# Antibody substitutions against a bacterial DUF433 domain-containing protein

Target: MFQPTQYNLIQKTPGVCGGNARIRDTRIPVWTLVSFRQQGVSEQELLENYPGLNQQDLTAAWSYYAQHSAEIDQIIADDN

Starting antibody Fv, numbered sequentially along each chain: VH: QVQLQQPGAELVKPGASVKLSCKASGYSFSSSYMHWVKQRPGHGLEWIGEIYPSNGGTNYNEKIQKKATLTADKSSSTAFMQLSSLTSEDSAVYYCARDMGSPFFDVWGAGTTVTVSS VL: DILLTQSPAILSVSPGERVSFSCRASQSIEKQLHWYQQRTNGSPRLLIKYADKLESGIPSRFSGSGSGTDFTLSINSVESEDIANYYCQQGKSLPLTFGSGTKLEIK

The predicted pose of the binder on its target:
Amino acid sequence: MFQPTQYNLIQKTPGVCGGNARIRDTRIPVWTLVSFRQQGVSEQELLENYPGLNQQDLTAAWSYYAQHSAEIDQIIADDN
Amino acid sequence: QVQLQQPGAELVKPGASVKLSCKASGYSFSSSYMHWVKQRPGHGLEWIGEIYPSNGGTNYNEKIQKKATLTADKSSSTAFMQLSSLTSEDSAVYYCARDMGSPFFDVWGAGTTVTVSS
Amino acid sequence: DILLTQSPAILSVSPGERVSFSCRASQSIEKQLHWYQQRTNGSPRLLIKYADKLESGIPSRFSGSGSGTDFTLSINSVESEDIANYYCQQGKSLPLTFGSGTKLEIK
Repeated sequence: MFQPTQYNLIQKTPGVCGGNARIRDTRIPVWTLVSFRQQGVSEQELLENYPGLNQQDLTAAWSYYAQHSAEIDQIIADDN
Repeated sequence: QVQLQQPGAELVKPGASVKLSCKASGYSFSSSYMHWVKQRPGHGLEWIGEIYPSNGGTNYNEKIQKKATLTADKSSSTAFMQLSSLTSEDSAVYYCARDMGSPFFDVWGAGTTVTVSS
Repeated sequence: DILLTQSPAILSVSPGERVSFSCRASQSIEKQLHWYQQRTNGSPRLLIKYADKLESGIPSRFSGSGSGTDFTLSINSVESEDIANYYCQQGKSLPLTFGSGTKLEIK
């Protein structure tokens, strides 16, 4: 069975967010959300600060990080 | 607390250049776009452009005669806008503003008033 | 470019009255319309994001509505501190654009 859900929830686009993985067609990069989570920011606070996002978007970001941790960790390290 | 610090005023001569600064504090400088907005007396707000400090990528408002060059220095958490070939029409308040990717501007600097006079 | 038309240019109301500000987009921007307040000699302050989401720290007398091309900012009981210019801004496409503003006066 084809499951078309989650298509384009995380995408990379040259020239947007520096080419980093982002949520859908927003300009909200996965690395930024992960960085805030690592600093202790709650999911509720993230959704309040990013009203264009929903819980499914956050879940997709965490799933992406779990599968691409080296990529995201490097971007966070380069920000420091 | 998140703050964007801008110098209050710059007095410059016609034909000269000026480099305006916007120092960010209270958040990770690379986590969001930085935008610049012009406001001439009686003319409202005009978007100049944006920079993504993580890699220095920029986009400019192509409808405005390109006067601005945007740069960012991650080590000092400072965004810069250089304005060149200044004329009296460039006399304005210039704001920097943070955009966390939505885009809307949740934090604004106090603005730098640029006065171009002979 | 997406043009934002604000009307009227000036609103003059008595303290305690309800007031509404209009912003119309030249094409659909869905809910990507944001509202700012700018007091005299101040920088803009975000009031409403995504058409109808109140920014943290903004008084609950402010509200927003609309989708597509027609948007409204409302103040349900105007106070003297609300004397300011109000601007809408679209976030749908570059270049980002602002409306020309509506000045609120208290008579």

All structures and binding outcomes here are predicted by computation, not measured.

## Design 1

Problem: How does heavy Tyr33→Asp, in CDR-H1, compare with the starting baseline?

Solution: It is predicted to be strongly deleterious, leaving no reliable pose. Tyrosine lies against target Cys17 and Arg27 and hydrogen-bonds to the Cys17 backbone; aspartate is probably too short for either job.

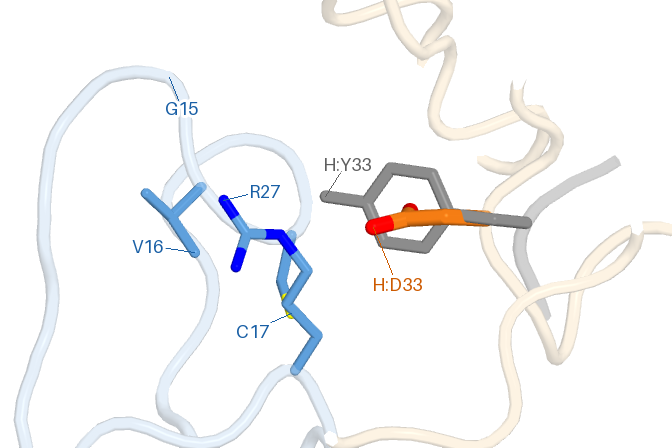
Heavy Tyr33→Asp near target Cys17 and Arg27, with the old side chain gray, the new orange and the target blue. Dashes in these pictures mark polar contacts in a single prediction; a bond that most other predictions lack is treated as absent in the text.

## Design 2

Problem: What does heavy Ser54→Asp do in CDR-H2?

Solution: It is predicted to be neutral, so the baseline stays. Serine has no stable contact, and aspartate only grazes target Gly18 and Asn20. Heavy Tyr52 loses its hydrogen bond to target Trp31 without evident cost.

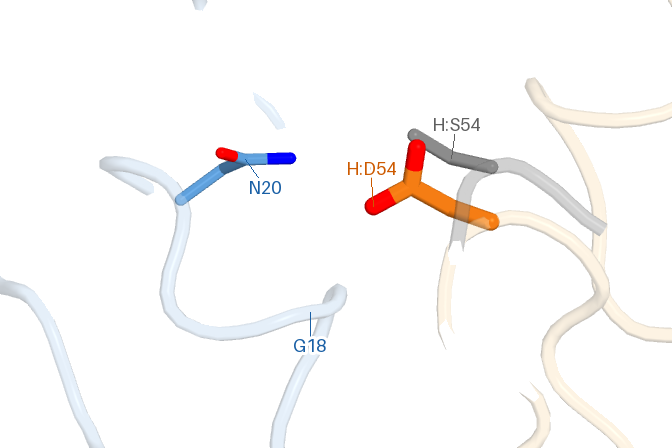
Heavy Ser54→Asp near target Gly18 and Asn20.

## Design 3

Problem: What follows from heavy Ser31→Thr, Tyr52→Gly and Gly101→Met, one in each heavy CDR?

Solution: Computed binding falls sharply, and the pose becomes uncertain. The Tyr52 ring that covered target Cys17 and Gly18 is gone, and methionine may crowd the backbone hydrogen bond between heavy Gly101 and target Arg27. No single substitution can be blamed.

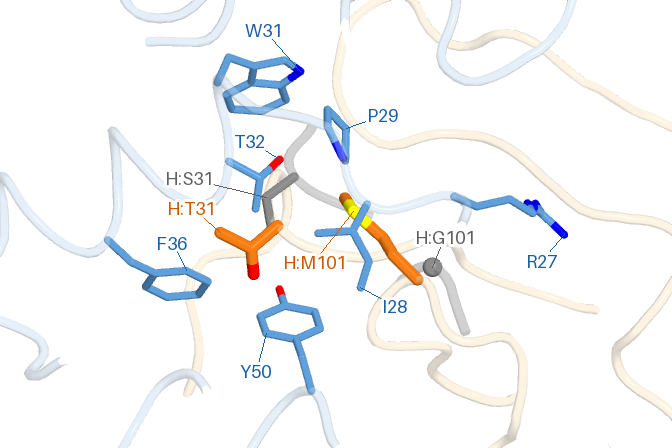
Heavy Gly101→Met and Ser31→Thr near target Arg27, Trp31 and Phe36.

## Design 4

Problem: How does heavy Pro103→Leu fare in CDR-H3?

Solution: It is expected to help greatly and becomes the baseline. Proline only brushes target Arg27, whereas leucine rests against it, though heavy Ser30 loses its hydrogen bond to target Asp79. Leucine may suit arginine's nonpolar stem, or free the loop from proline's constraint.

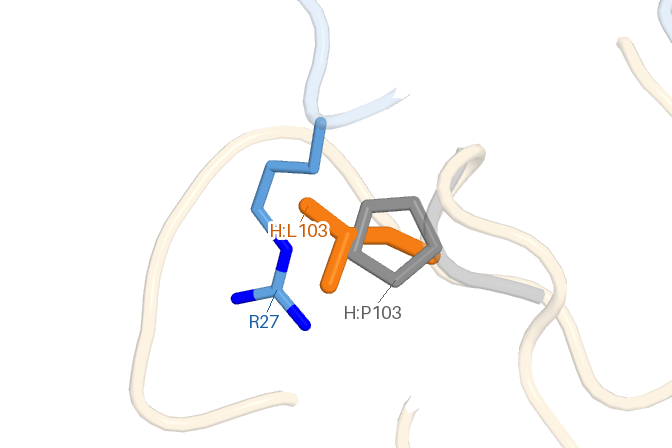
Heavy Pro103→Leu beside target Arg27.

## Design 5

Problem: What happens with heavy Leu103→Ile and light framework Lys49→Arg?

Solution: The pair is expected to hurt. Isoleucine still meets target Arg27, and arginine keeps lysine's contacts with target Pro51 and the Glu48 backbone. The contacts do not explain the decline.

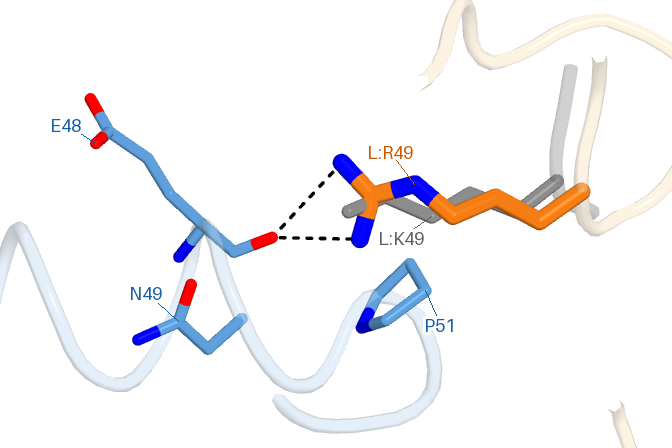
Light Lys49→Arg near target Glu48 and Pro51.

## Design 6

Problem: How do heavy Ser28→Thr in CDR-H1 and Met100→Phe and Gly101→Arg in CDR-H3 fare?

Solution: The modelled interface deteriorates badly, with no dependable pose. In the baseline, heavy Ser28 hydrogen-bonds to target Asp79, and heavy Met100 lies against target Phe36 and Tyr50. Crowding at position 101 is again plausible but not isolated.

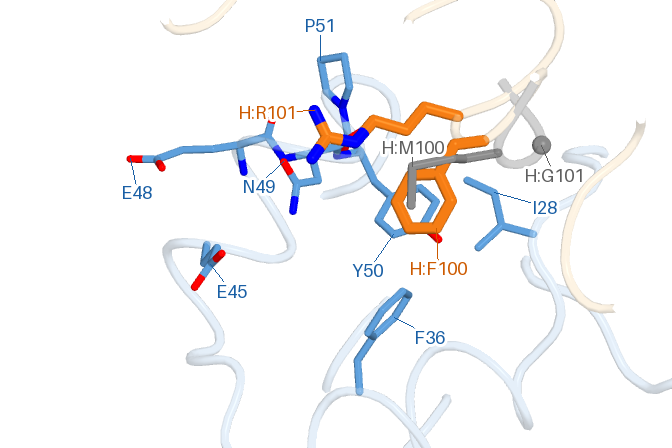
Heavy Gly101→Arg and Met100→Phe, laid onto the baseline pose, near target Ile28, Phe36 and Tyr50.

## Design 7

Problem: What does light Leu94→Phe do in CDR-L3?

Solution: Computed binding is essentially unchanged, and the baseline stays. Both side chains merely skim target Arg27. Heavy Leu103 also loses its packing there, so that contact may not fully explain Design 4.

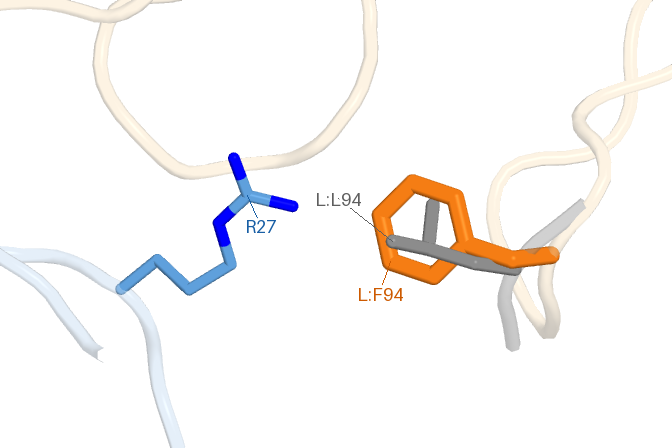
Light Leu94→Phe near target Arg27.

## Design 8

Problem: What comes of heavy Ser32→Ala, Pro53→Leu and Leu103→Tyr, one in each heavy CDR?

Solution: Computed binding goes down. Tyrosine still meets target Arg27, and the other two positions make no lasting contact before or after. Heavy Tyr33 loses its hydrogen bond to target Cys17, and heavy Tyr52 leaves target Gly18, suggesting shifted loops.

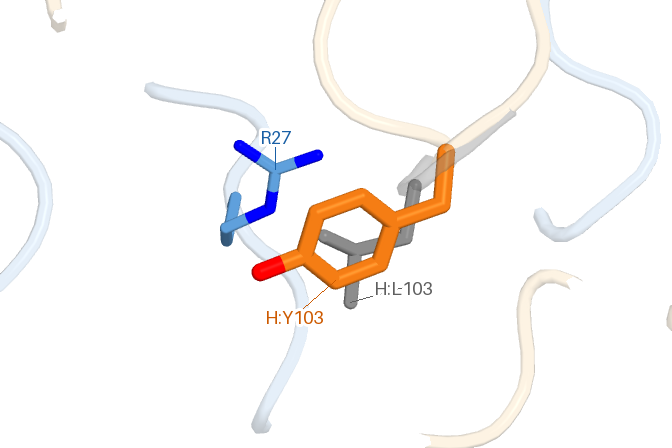
Heavy Leu103→Tyr beside target Arg27.

## Design 9

Problem: How do heavy Ser102→Glu in CDR-H3 and light Gln32→Lys in CDR-L1 fare?

Solution: The modelled interface improves, and both enter the baseline. Serine hardly reaches the target, while the longer glutamate lies along target Ile28, Tyr50 and Pro51 and hydrogen-bonds to the Gly52 backbone. Light position 32 makes no stable contact either way, so glutamate is the likelier, though unproven, contributor.

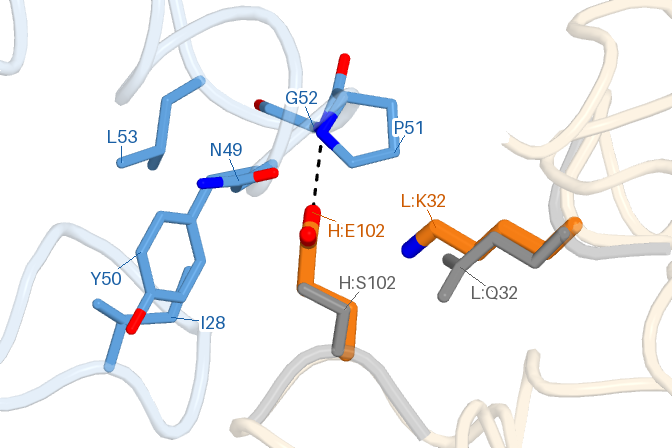
Heavy Ser102→Glu and light Gln32→Lys, shown with target Ile28, Tyr50, Pro51 and Gly52.

## Design 10

Problem: What follows from heavy Ser31→Arg in CDR-H1 and Asp99→Met in CDR-H3?

Solution: The pair is predicted to be deleterious. Arginine extends serine's contact with target Trp31 to Thr32 and Phe36, and hydrogen-bonds to Ser35 and Gln39. Methionine, however, trades a salt bridge with target Arg27 for simple packing, and heavy Ser28 releases target Asp79. These losses may outweigh the gains.

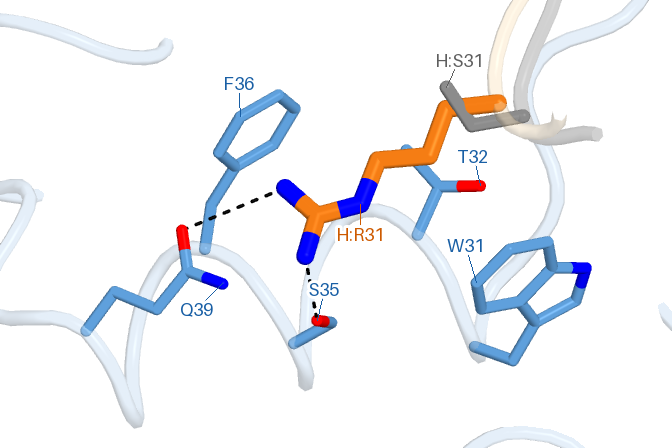
Heavy Ser31→Arg near target Trp31, Ser35 and Gln39.

## Design 11

Problem: What do heavy Asp99→Glu and Glu102→Ser do in CDR-H3?

Solution: They are expected to hurt greatly. The salt bridge to target Arg27 survives, but serine gives up the contacts with target Pro51 and Gly52. This fits a role for heavy Glu102, although the longer acid at 99 may also contribute.

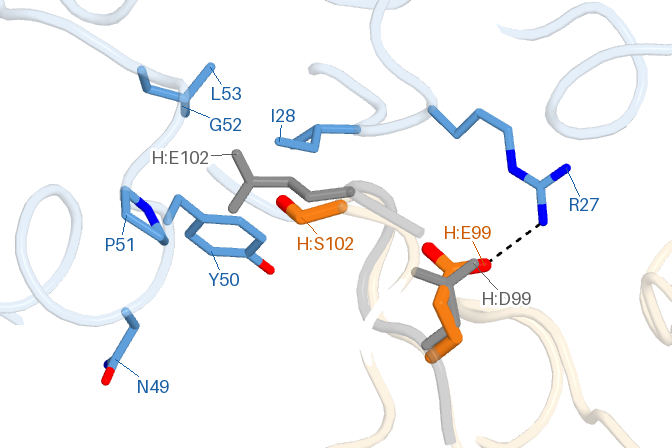
Heavy Glu102→Ser and Asp99→Glu near target Arg27, Pro51 and Gly52.

## Design 12

Problem: How do heavy Ser32→Ala and Glu102→Gln fare?

Solution: Computed binding drops. Glutamine keeps the hydrogen bond to target Gly52 and adds one to the Asn49 backbone, but loses Pro51 packing. That packing or the charge may matter, though an indirect effect of the noncontacting alanine remains possible.

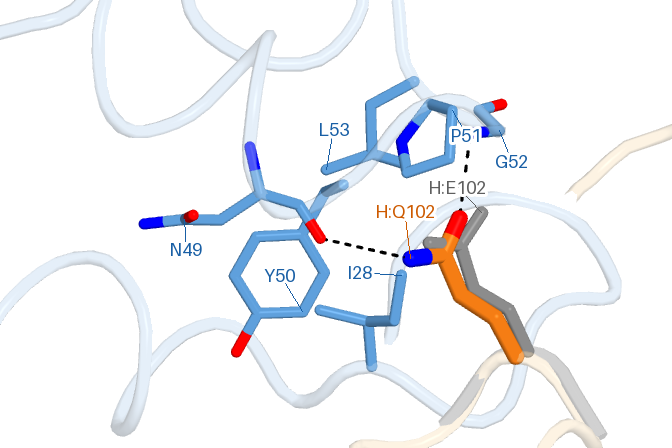
Heavy Glu102→Gln near target Asn49, Pro51 and Gly52.

## Design 13

Problem: What happens with heavy Ser31→Leu and Leu103→Arg?

Solution: The modelled interface deteriorates sharply. Leucine at 31 keeps contact with target Trp31 and adds Thr32, but the new arginine puts positive charge beside target Arg27. Repulsion is a likely cause, and heavy Gly101 also loses its backbone bond to that residue.

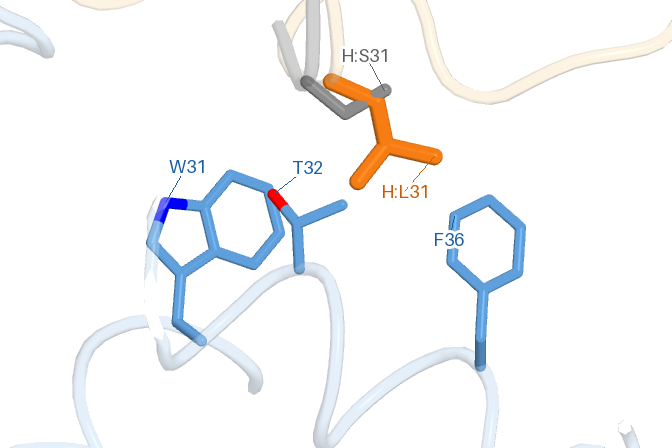
Heavy Ser31→Leu near target Trp31 and Thr32.

## Design 14

Problem: What comes of heavy Tyr33→Arg and Gly101→Ile?

Solution: They are predicted to be severely deleterious, and no trustworthy pose emerges. Both original residues touch target Arg27. The new arginine could repel it, while branched isoleucine could obstruct the backbone's close approach.

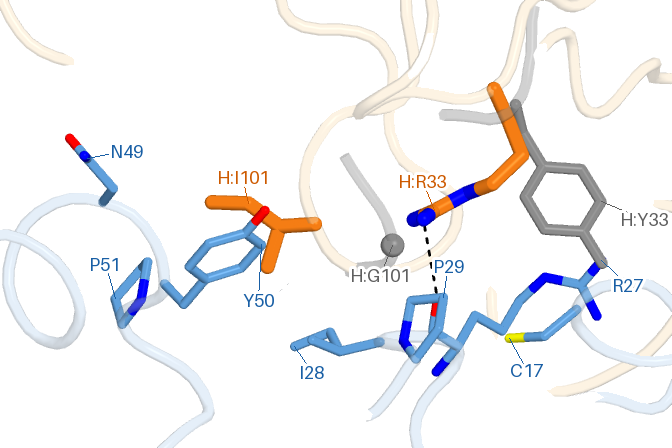
Heavy Tyr33→Arg and Gly101→Ile near target Cys17 and Arg27.

## Design 15

Problem: What does heavy Tyr52→Lys do in CDR-H2?

Solution: Computed binding goes down steeply. The ring covers target Cys17 and Gly18, whereas flexible lysine finds no stable contact. Heavy Tyr33 loses its hydrogen bond and heavy Glu102 leaves target Pro51, so the ring probably steadies the wider interface.

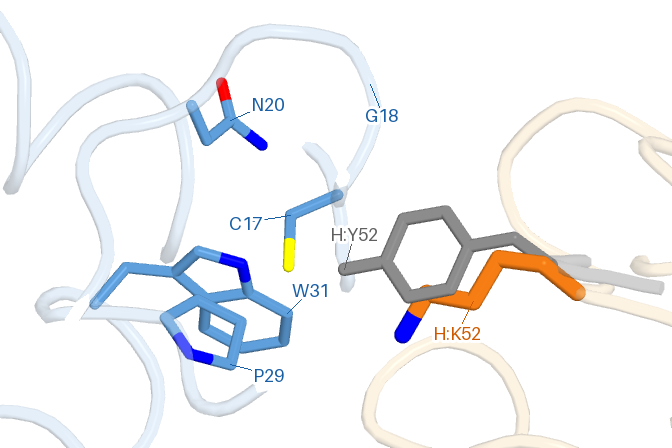
Heavy Tyr52→Lys near target Cys17, Gly18 and Trp31.

## Design 16

Problem: How do heavy Ser28→Ala and Glu102→Pro fare?

Solution: They are expected to hurt considerably. Alanine cannot keep serine's hydrogen bond to target Asp79, and of glutamate's partners proline retains only target Tyr50. Heavy Gly101 loses its bond to target Arg27, perhaps because proline distorts the loop.

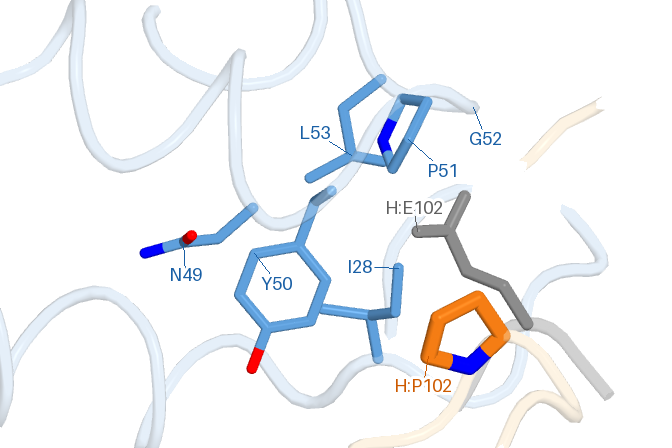
Heavy Glu102→Pro near target Ile28, Tyr50 and Gly52.

## Design 17

Problem: What follows from heavy Ser31→Val, heavy Ser54→His and, in CDR-L1, light Lys31→Asp?

Solution: Computed binding goes up, and all three join the baseline. Valine shifts contact from target Trp31 to Thr32 and Phe36. Histidine, where serine had no stable partner, lies against target Trp31 and hydrogen-bonds to Asp79. Light position 31 stays out of contact.

Heavy Ser28 releases target Asp79, but heavy Lys74 forms a salt bridge with it. Heavy Tyr52 hydrogen-bonds to target Trp31, and light Lys32 pairs with target Asp25. The credit cannot be divided among the substitutions.

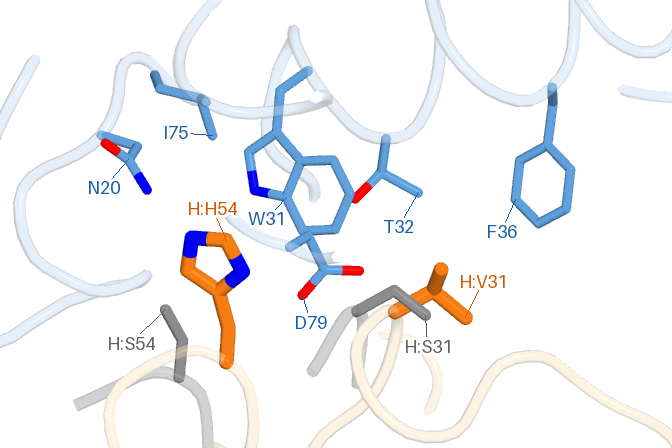
Heavy Ser31→Val and Ser54→His near target Trp31, Thr32, Phe36 and Asp79.

## Design 18

Problem: What does light Tyr50→Ala do in CDR-L2?

Solution: It is predicted to be deleterious, so the baseline stands. Alanine cannot replace the ring's cover over target Pro51 and Gly52, and light Lys32 loses its salt bridge to target Asp25. Added packing by heavy Val31 and Met100 apparently does not compensate.

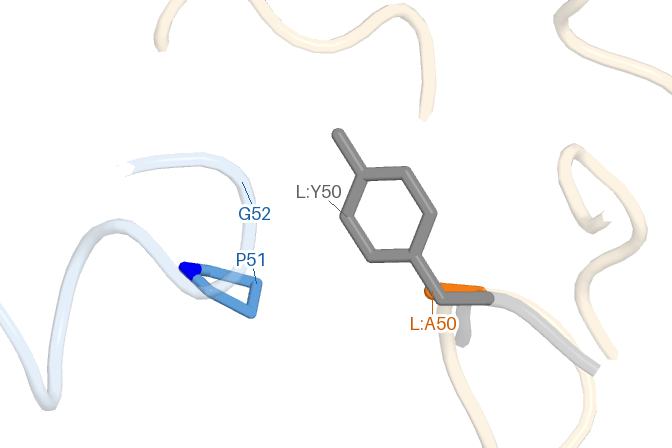
Light Tyr50→Ala near target Pro51 and Gly52.

## What the predictions favor

Design 17 is the best overall, with a confidently modelled interface and far better predicted binding than the start. It carries heavy Ser31→Val, Ser54→His, Ser102→Glu and Pro103→Leu, with light Lys31→Asp and Gln32→Lys.

Final sequence: VH: QVQLQQPGAELVKPGASVKLSCKASGYSFSVSYMHWVKQRPGHGLEWIGEIYPHNGGTNYNEKIQKKATLTADKSSSTAFMQLSSLTSEDSAVYYCARDMGELFFDVWGAGTTVTVSS VL: DILLTQSPAILSVSPGERVSFSCRASQSIEDKLHWYQQRTNGSPRLLIKYADKLESGIPSRFSGSGSGTDFTLSINSVESEDIANYYCQQGKSLPLTFGSGTKLEIK

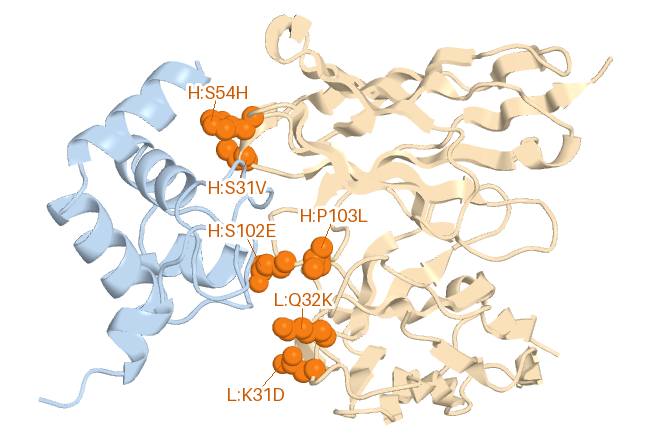
The final complex, with the target pale blue, the binder pale orange and side chains that differ from the start as orange spheres.

The predictions favor surrounding target Arg27 with the acids heavy Glu50 and Asp99, the nonpolar Leu103 and the backbone of Gly101. Target Cys17 and Gly18 suit the rings of heavy Tyr33 and Tyr52. The target loop from Tyr50 to Gly52 suits heavy Glu102 and the packing of heavy Met100, heavy Phe104 and light Tyr50. With less certainty, the target's helices favor a small hydrophobic residue at heavy 31 and a hydrogen-bonding ring at heavy 54.

The models argue against removing the contacting tyrosines. Combined substitutions also suggest avoiding bulk at heavy 101, shorter or uncharged residues at heavy 102, and added positive charge beside target Arg27.